# Nanobody variants against an SRPBCC domain-containing protein

The target is an SRPBCC domain-containing protein from Actinomycetota.

Target sequence: MAENLAALRFTRRYGASLEEVWQVLTDPASISRWLGPPADVDARMRTVEPGRVLELDWTRRGEGGSLVRLELAPDGAGTVLVLDHSRLEARVCMGYFGFWTPRLDRFGAELREGRR

Starting nanobody, numbered sequentially rather than by an antibody scheme: EVQLVESGGGVVQPGGSLRLSCAASGFTVSNVSMYWYRQAAGIERELIATIYSYGSTHYVDSVKGRFTISRDNSENTMYLQMNSLRAEDTGLYYCARPHPRRLGAVYWGQGTLVTVSS

Computed backbone of the complex, before any changes:
């Protein structure tokens, strides 16, 4: 039922530029390291506005489909990333706190490695 | 529809040069990172060169100084200039980009064969 859906929002600030953040978000080698090959997740691009918006149809075994939207904005020389994971069933929503937090930490590490 | 079409492969003597081309359609080459991979017989495809959307480049050590990745935005085409070719450079060369629809996947061209032999 649509009225039982939940959402999570994460906000992260990185020293890297919009272009560098976008590269790490979309580069398959980088994705393999920060997001990993989630065994049961299929993430399909729904909207792509380079350097600004990445929106994904998110399908995971045992869940109804959900939506992940990543928005980038400048923060001085750096970048603010906002991740909204919406259309989540309430029963799985809390697990996504544990899913995203370490992955966003790894994302930050990827940005430091790629800035040479 | 996204397409990548490689050309420019062929037979060349050691020490020779080739320029590979990757004609792109369905997207603008400067809006995404683009890659060259190669595959020798019995080995998995190896990433050898990257051009990022913002213009910087990266190479694996085995080709650094000999190969140059570039793009021509007016032709919507990526290139690989290969100089000082060696026998171990023989293989299928693929241009690639991040998959347009599946996050984390790679979209490949058909490949072009480079043979370096006497």
């Amino acid at each position: 039922m649509a009225e039982n859906l939940a959402a999570l929002r994460f906000t992260r600030r990185y020293g890297a530029s919009l272009e560098e953040v976008w590269q790490v978000l979309t580069d398959p080698a980088s994705i393999s390291r920060w997001l990993g090959p989630p065994a049961d997740v299929d993430a399909r691009m729904r909207t792509v506005e380079p350097g600004r918006v990445l929106e994904l149809d998110w399908t995971r075994r045992g869940e109804g489909g959900s939506l992940v939207r990543l928005e980038l904005a400048p923060d001085g020389a750096g970048t603010v990333l906002v991740l909204d994971h919406s259309r989540l069933e309430a029963r799985v929503c809390m697990g996504y706190f544990g899913f995203w937090t370490p992955r966003l930490d790894r994302f930050g590490a990827e940005l430091r490695e790629g800035r040479r | 529809e996204v397409q990548l079409v490689e050309s420019g492969g062929g037979v060349v003597q050691p020490g020779g040069s080739l320029r590979l081309s990757c004609a792109a359609s369905g997207f603008t080459v400067s809006n995404v990172s683009m890659y060259w991979y190669r595959q020798a017989a019995g080995i998995e495809r190896e990433l050898i060169a990257t051009i990022y959307s913002y213009g910087s480049t990266h190479y694996v050590d085995s080709v650094k100084g000999r190969f140059t990745i570039s793009r021509d935005n007016s032709e919507n085409t990526m290139y690989l200039q290969m100089n000082s070719l060696r026998a171990e450079d023989t293989g299928l060369y693929y241009c690639a980009r991040p998959h347009p629809r599946r996050l984390g996947a790679v979209y490949w061209g058909q490949g072009t064969l480079v043979t370096v032999s006497s």

Every structure and binding outcome described here is predicted by computation, not measured.

## Valine in place of Leu103

In the nanobody's CDR3 loop, Leu103 rests against target Ile31, Ala43 and Leu56 and shares a backbone hydrogen bond with Ala43. Valine in its place is predicted to diminish binding sharply. The mutant has no reliable placement on the target, possibly because valine is too short to reach these hydrophobic residues. The starting nanobody remains the parent sequence, on which the next swap is made.

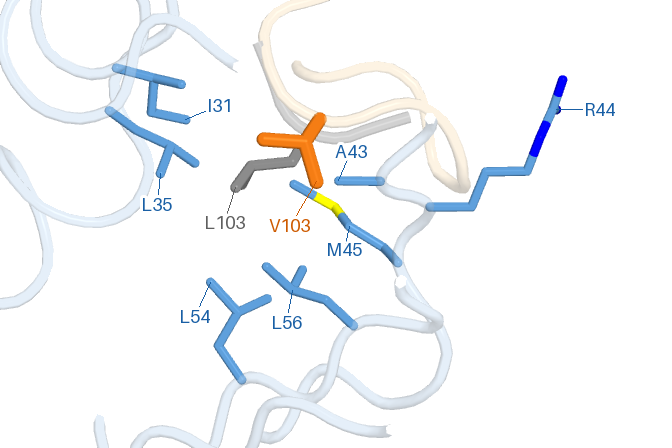
Valine (orange) in place of Leu103 (gray), with target residues including Ile31, Ala43 and Leu56 in blue. Dashes in these pictures mark polar contacts in a single prediction; some don't hold up in repeat predictions, and the text doesn't count them.

## Asparagine in place of Ser33

Ser33, in CDR1, makes no consistent contact with the target in the starting nanobody. With asparagine there, predicted binding is essentially unchanged, and the swap is not kept. Asn33 does hydrogen-bond to target Gln23, but that bond may only repay the cost of taking both amides away from water.

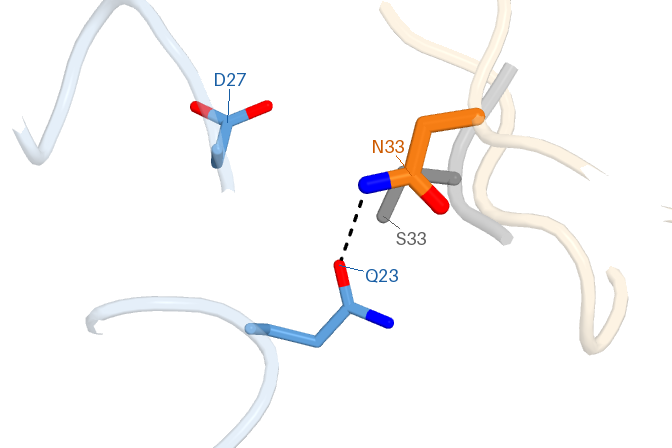
Asparagine in place of Ser33, with target Gln23 and Asp27.

## Tryptophan in place of Ser53

Ser53, in CDR2, also lacks a steady partner on the target. When tryptophan replaces it, the modelled interface improves, and this mutant becomes the parent sequence. Trp53 lies against target Glu19, Trp22, Pro50 and Gly51 and hydrogen-bonds to the Glu19 backbone. Its broad ring probably helps by covering a patch of helix and loop that serine cannot reach.

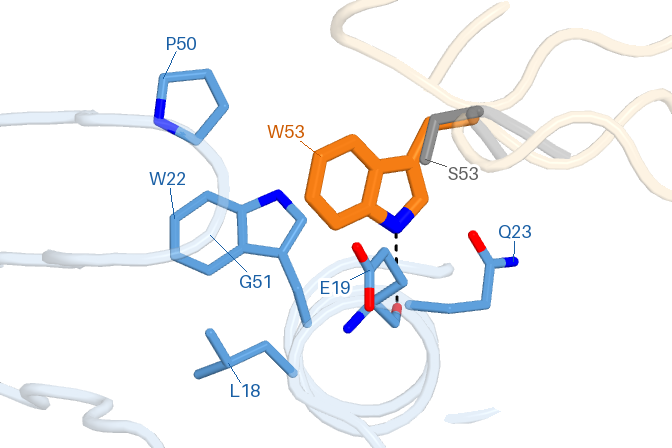
Tryptophan in place of Ser53, with target Glu19, Trp22, Pro50 and Gly51.

## Aspartate in place of Tyr54

The neighbouring binder residue, Tyr54, contacts Glu19, Glu20 and Gln23 on a target helix. The modelled interface deteriorates greatly with aspartate here, so tyrosine stays. No dependable complex emerges; plausibly the swap both removes ring packing and brings a negative charge toward the glutamates.

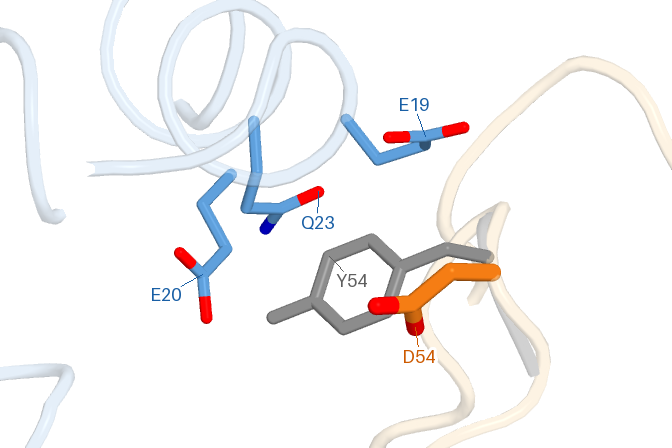
Aspartate in place of Tyr54, overlaid on the parent's pose, with target Glu19, Glu20 and Gln23.

## Tryptophan in place of Arg101

Arg101 of CDR3 forms a backbone hydrogen bond with target Met45, while its positive charge sits near that of target Arg44. Swapping in tryptophan is predicted to diminish binding severely, and arginine is retained. The mutant's position is uncertain, leaving the cause unclear, but removing the like charge this way brings no net benefit.

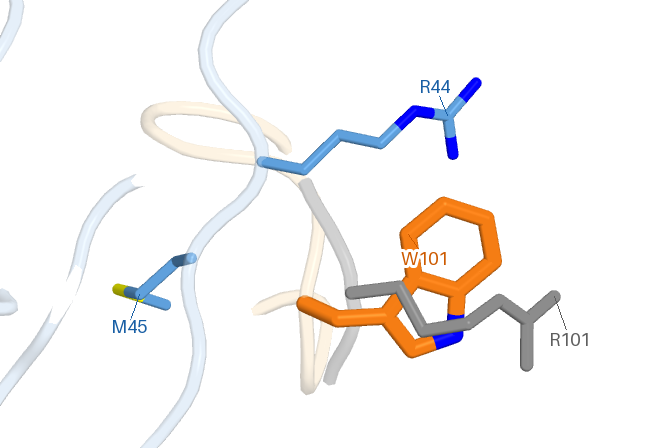
Tryptophan in place of Arg101, with target Arg44 and Met45.

## Tyrosine in place of Pro98

Pro98, near the start of CDR3, sits against target Pro28. With tyrosine there, the modelled interface deteriorates badly, and the parent sequence stands. The nanobody finds no convincing fit, perhaps because the larger ring crowds the site or the loop loses proline's rigidity.

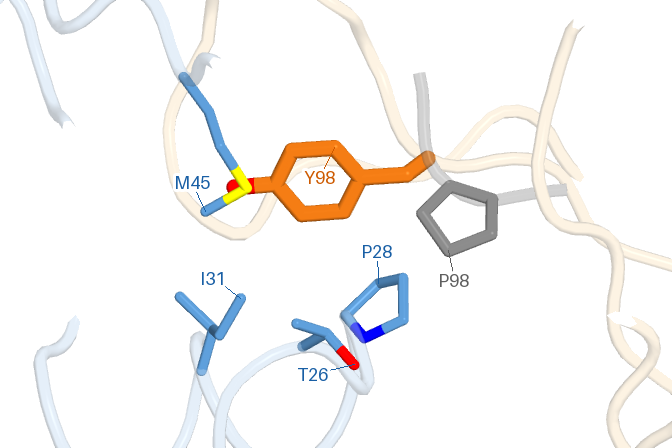
Tyrosine in place of Pro98, with target Thr26, Pro28, Ile31 and Met45.

## Phenylalanine in place of Tyr35

Tyr35 of CDR1 hydrogen-bonds to target Asp27, and phenylalanine removes only its hydroxyl. This swap is predicted to diminish binding greatly and is dropped. The mutant cannot be placed with confidence although the ring remains, suggesting that the hydroxyl's bond to the carboxylate is an important anchor.

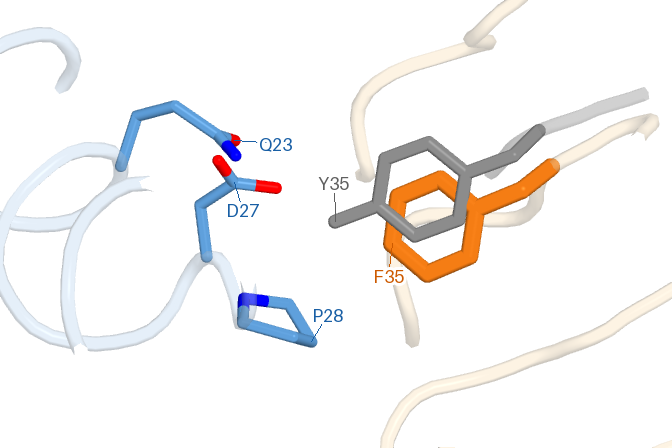
Phenylalanine in place of Tyr35, with target Gln23, Asp27 and Pro28.

## Glutamate in place of Pro98

Here glutamate replaces binder Pro98, the partner of target Pro28. The modelled interface deteriorates steeply, and proline stays. Glu98 makes no lasting contact, and the nanobody shifts. Binder Ser33 loses a hydrogen bond to target Gln23 that it has in the current parent, and Tyr35 loses its bond to Asp27. Binder Tyr52 trades packing against target Gln23 for hydrogen bonds to Gln23 and Thr26, while binder Leu47 meets Asp27. These new contacts apparently cannot make up for the lost ones.

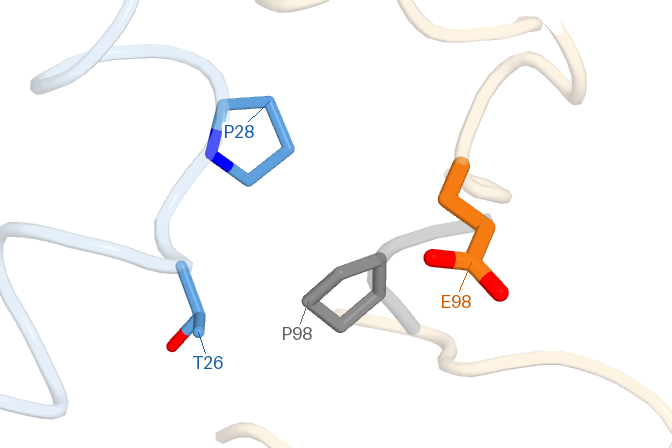
Glutamate in place of Pro98, with target Thr26 and Pro28.

## Glycine in place of Pro98

Glycine at binder position 98 removes the ring that meets target Pro28. It is predicted to diminish binding strongly and is discarded, with no well-defined complex to inspect. Since large, charged and minimal replacements all fare poorly, crowding alone is an unlikely explanation; proline's compact shape and backbone restraint probably matter.

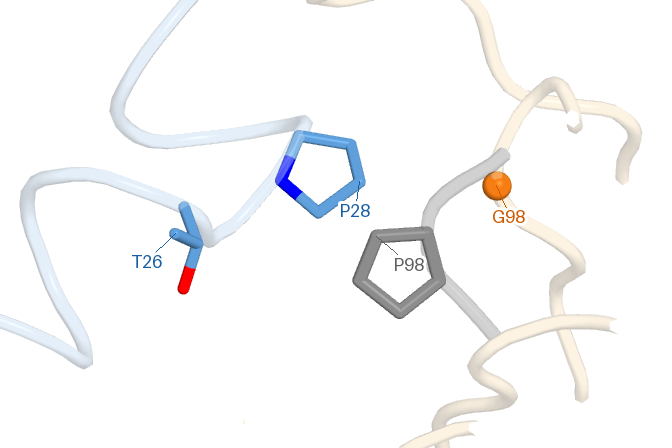
Glycine in place of Pro98, with target Thr26 and Pro28.

## Methionine in place of Pro100

Pro100 of CDR3 only grazes target Met45. On swapping it for methionine, the modelled interface deteriorates severely, leaving the parent sequence unchanged. The mutant has no trustworthy placement. So light a contact hardly explains the loss, and this proline may instead hold the loop in shape.

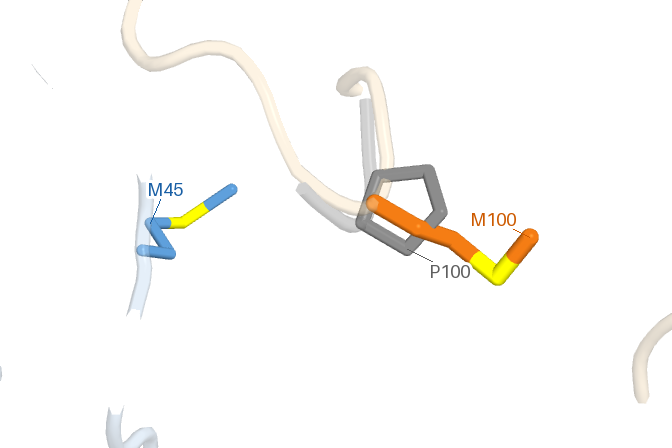
Methionine in place of Pro100, with target Met45.

## Glycine in place of Leu103

In the current parent, Leu103 touches target Ile31, Ala43, Met45 and Leu56 and keeps its backbone bond to Ala43. Reducing it to glycine is predicted to diminish binding drastically, so leucine remains. The bound arrangement becomes uncertain, as might be expected from emptying a hydrophobic pocket and loosening the loop.

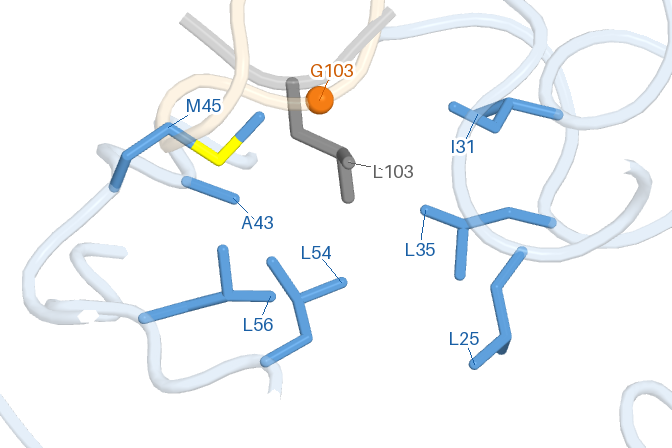
Glycine in place of Leu103, overlaid on the parent's pose, with target Ile31, Ala43, Met45 and Leu56.

## Valine in place of Leu103

With Trp53 now present, valine replaces the binder leucine that contacts target Ile31, Ala43, Met45 and Leu56. The modelled interface deteriorates greatly, and the swap is set aside. Again no reliable complex forms in the prediction, so the added CDR2 packing seems unable to offset a shorter side chain here.

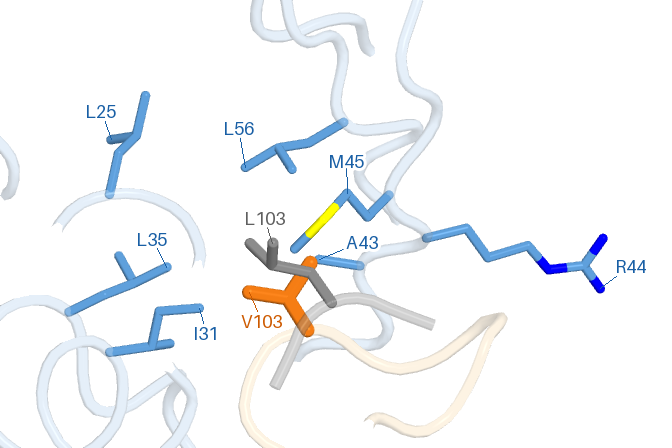
Valine in place of Leu103, with target Leu25, Ile31, Ala43, Met45 and Leu56.

## Leucine in place of Gly104

Gly104 of CDR3 brushes target Pro28 and Ile31. Leucine at this position is predicted to diminish binding by a wide margin and is not adopted. The mutant lacks a clear binding position; there may be too little room for a side chain.

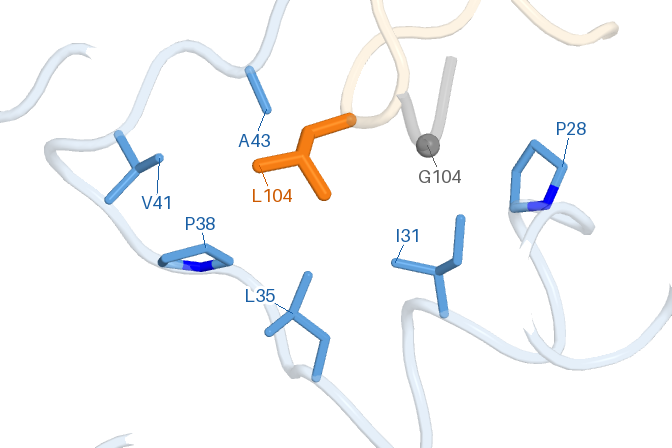
Leucine in place of Gly104, with target Pro28, Ile31, Leu35 and Val41.

## Tryptophan in place of Gly104

This mutant puts tryptophan at the same binder glycine, beside target Pro28 and Ile31. The modelled interface deteriorates sharply, and glycine is kept. As with leucine, the placement is unresolved. Both results fit either a tight space or a backbone turn that needs glycine.

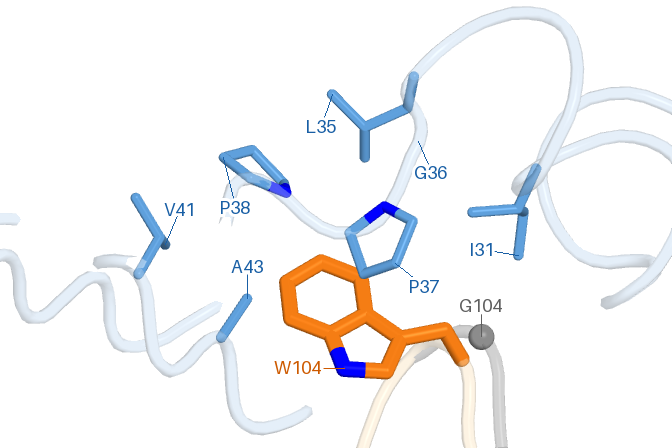
Tryptophan in place of Gly104, with target Ile31, Leu35, Pro38 and Val41.

## Tryptophan in place of Leu103

Tryptophan replaces binder Leu103 among target Ile31, Ala43, Met45 and Leu56. The swap is predicted to boost binding and joins Trp53 in the parent sequence. Trp103 preserves those contacts and the backbone bond to Ala43, reaches target Trp34, Leu35, Leu54 and Trp58, and hydrogen-bonds to the backbone of target Leu25. A close approach between binder Arg102 and target Arg44 also disappears in this model. The pocket appears larger than leucine can fill, with a backbone carbonyl suited to the indole NH.

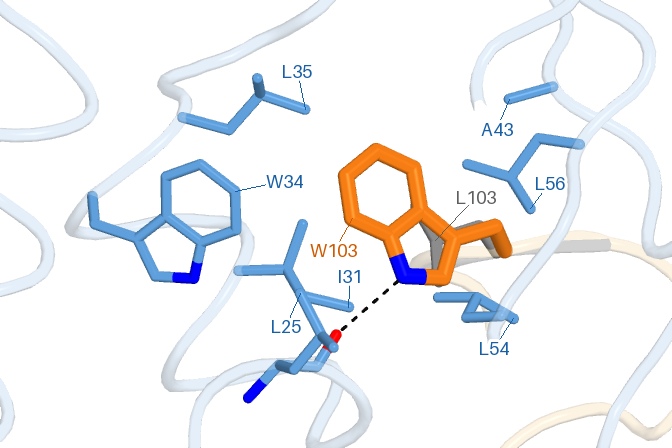
Tryptophan in place of Leu103, with target Leu25, Ile31, Trp34, Leu35, Ala43, Leu54 and Leu56.

## Tyrosine in place of Val106

Val106 of CDR3 leans on target Pro28. With tyrosine there, the modelled interface improves, and the swap is carried forward. Tyr106 still meets Pro28 and adds hydrogen bonds to target Asp27 and the Ala29 backbone, while binder Tyr35 gains one to target Gln23. A ring tipped with a hydroxyl probably suits this patch, where nonpolar and polar groups lie side by side.

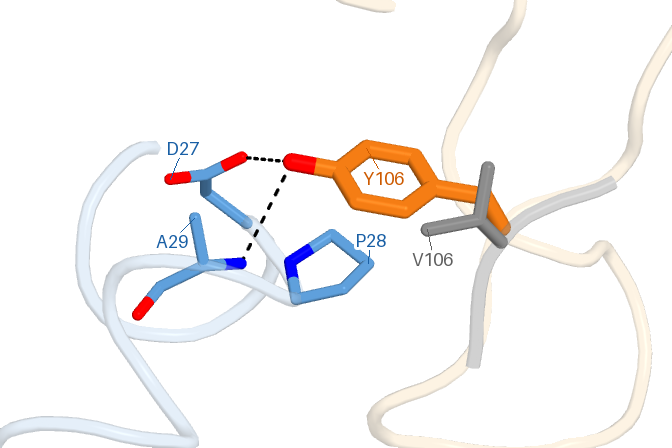
Tyrosine in place of Val106, with target Asp27, Pro28 and Ala29.

## Tyrosine in place of Ala105

Ala105 of CDR3 makes only glancing contact with target Pro28. Tyrosine leaves predicted binding about level, so the parent sequence keeps alanine. Tyr105 merely skims target Pro28 and Pro38, suggesting that its ring lies mostly outside the interface.

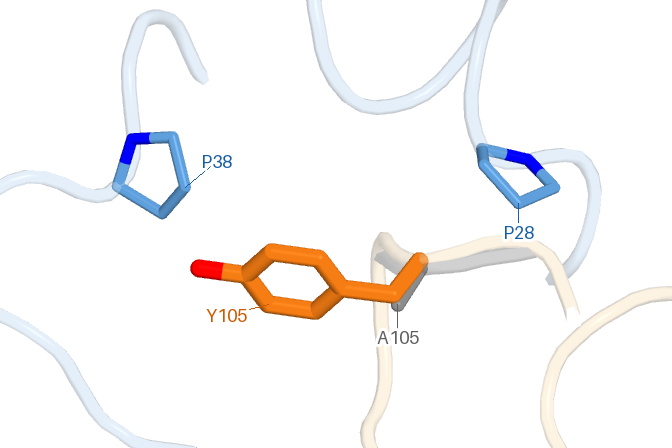
Tyrosine in place of Ala105, with target Pro28 and Pro38.

## Leucine in place of Trp103

Binder Trp103 occupies the hydrophobic pocket and bonds to the backbones of target Leu25 and Ala43. Returning it to leucine is predicted to diminish binding, and tryptophan stays. Leucine keeps its earlier contacts but loses target Trp34, Leu35, Leu54 and Trp58 and the Leu25 bond. Binder Tyr106 also loses its bond to target Asp27, which suggests that a filled pocket steadies the nearby loop.

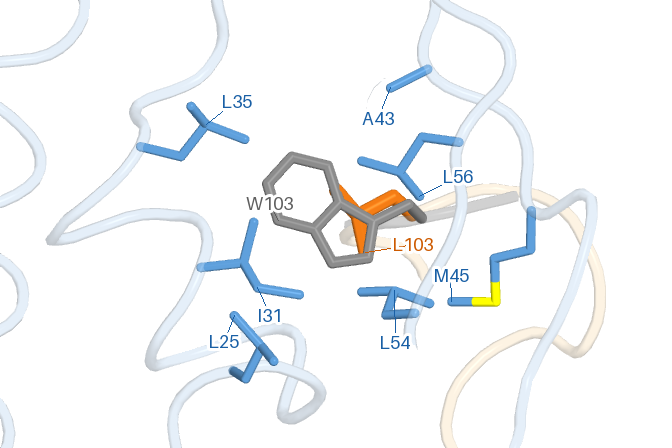
Leucine in place of Trp103, with target Leu25, Ile31, Leu35, Leu54 and Leu56.

## The resulting nanobody and the target's preferences

The best design carries tryptophan in place of Ser53, tryptophan in place of Leu103 and tyrosine in place of Val106. Together these swaps are predicted to boost binding greatly over the start, and the interface is modelled with confidence.

Final sequence: EVQLVESGGGVVQPGGSLRLSCAASGFTVSNVSMYWYRQAAGIERELIATIYWYGSTHYVDSVKGRFTISRDNSENTMYLQMNSLRAEDTGLYYCARPHPRRWGAYYWGQGTLVTVSS

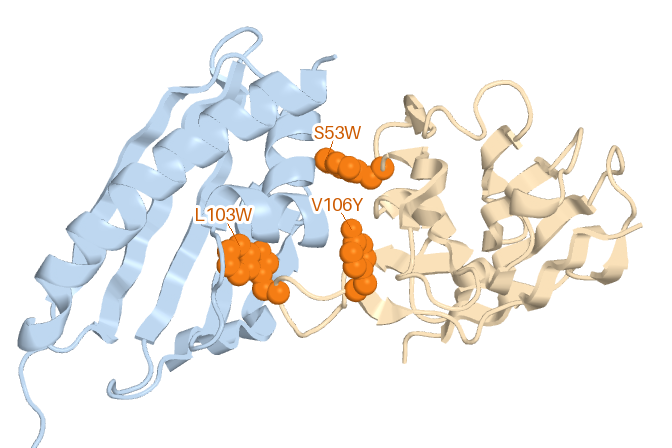
The whole final complex, with the target pale blue, the nanobody pale orange and side chains that differ from the start as orange spheres.

The predictions favor aromatic side chains that both pack and hydrogen-bond. At binder position 103, tryptophan fills the hydrophobic pocket between the target's helices and strands better than leucine, while valine and glycine fare far worse. Tryptophan at 53 covers the patch around target Trp22 and Pro50. Tyrosines at 35 and 106 offer hydroxyls to target Asp27, and those at 52 and 54 lie along the helix bearing target Glu19 and Gln23.

They also favor preserving the residues that probably shape CDR3, whose backbone pairs with target Ala43 and Met45: Pro98 against target Pro28, Pro100 and Gly104. The swaps to avoid are replacement of those prolines, bulk at 104, a smaller residue at 103, tryptophan at 101, loss of the hydroxyl at 35, and aspartate at 54 beside the target's glutamates. Asparagine at 33 and tyrosine at 105 are tolerated without gain, so an extra hydrogen bond or a larger ring is not by itself enough to boost predicted binding.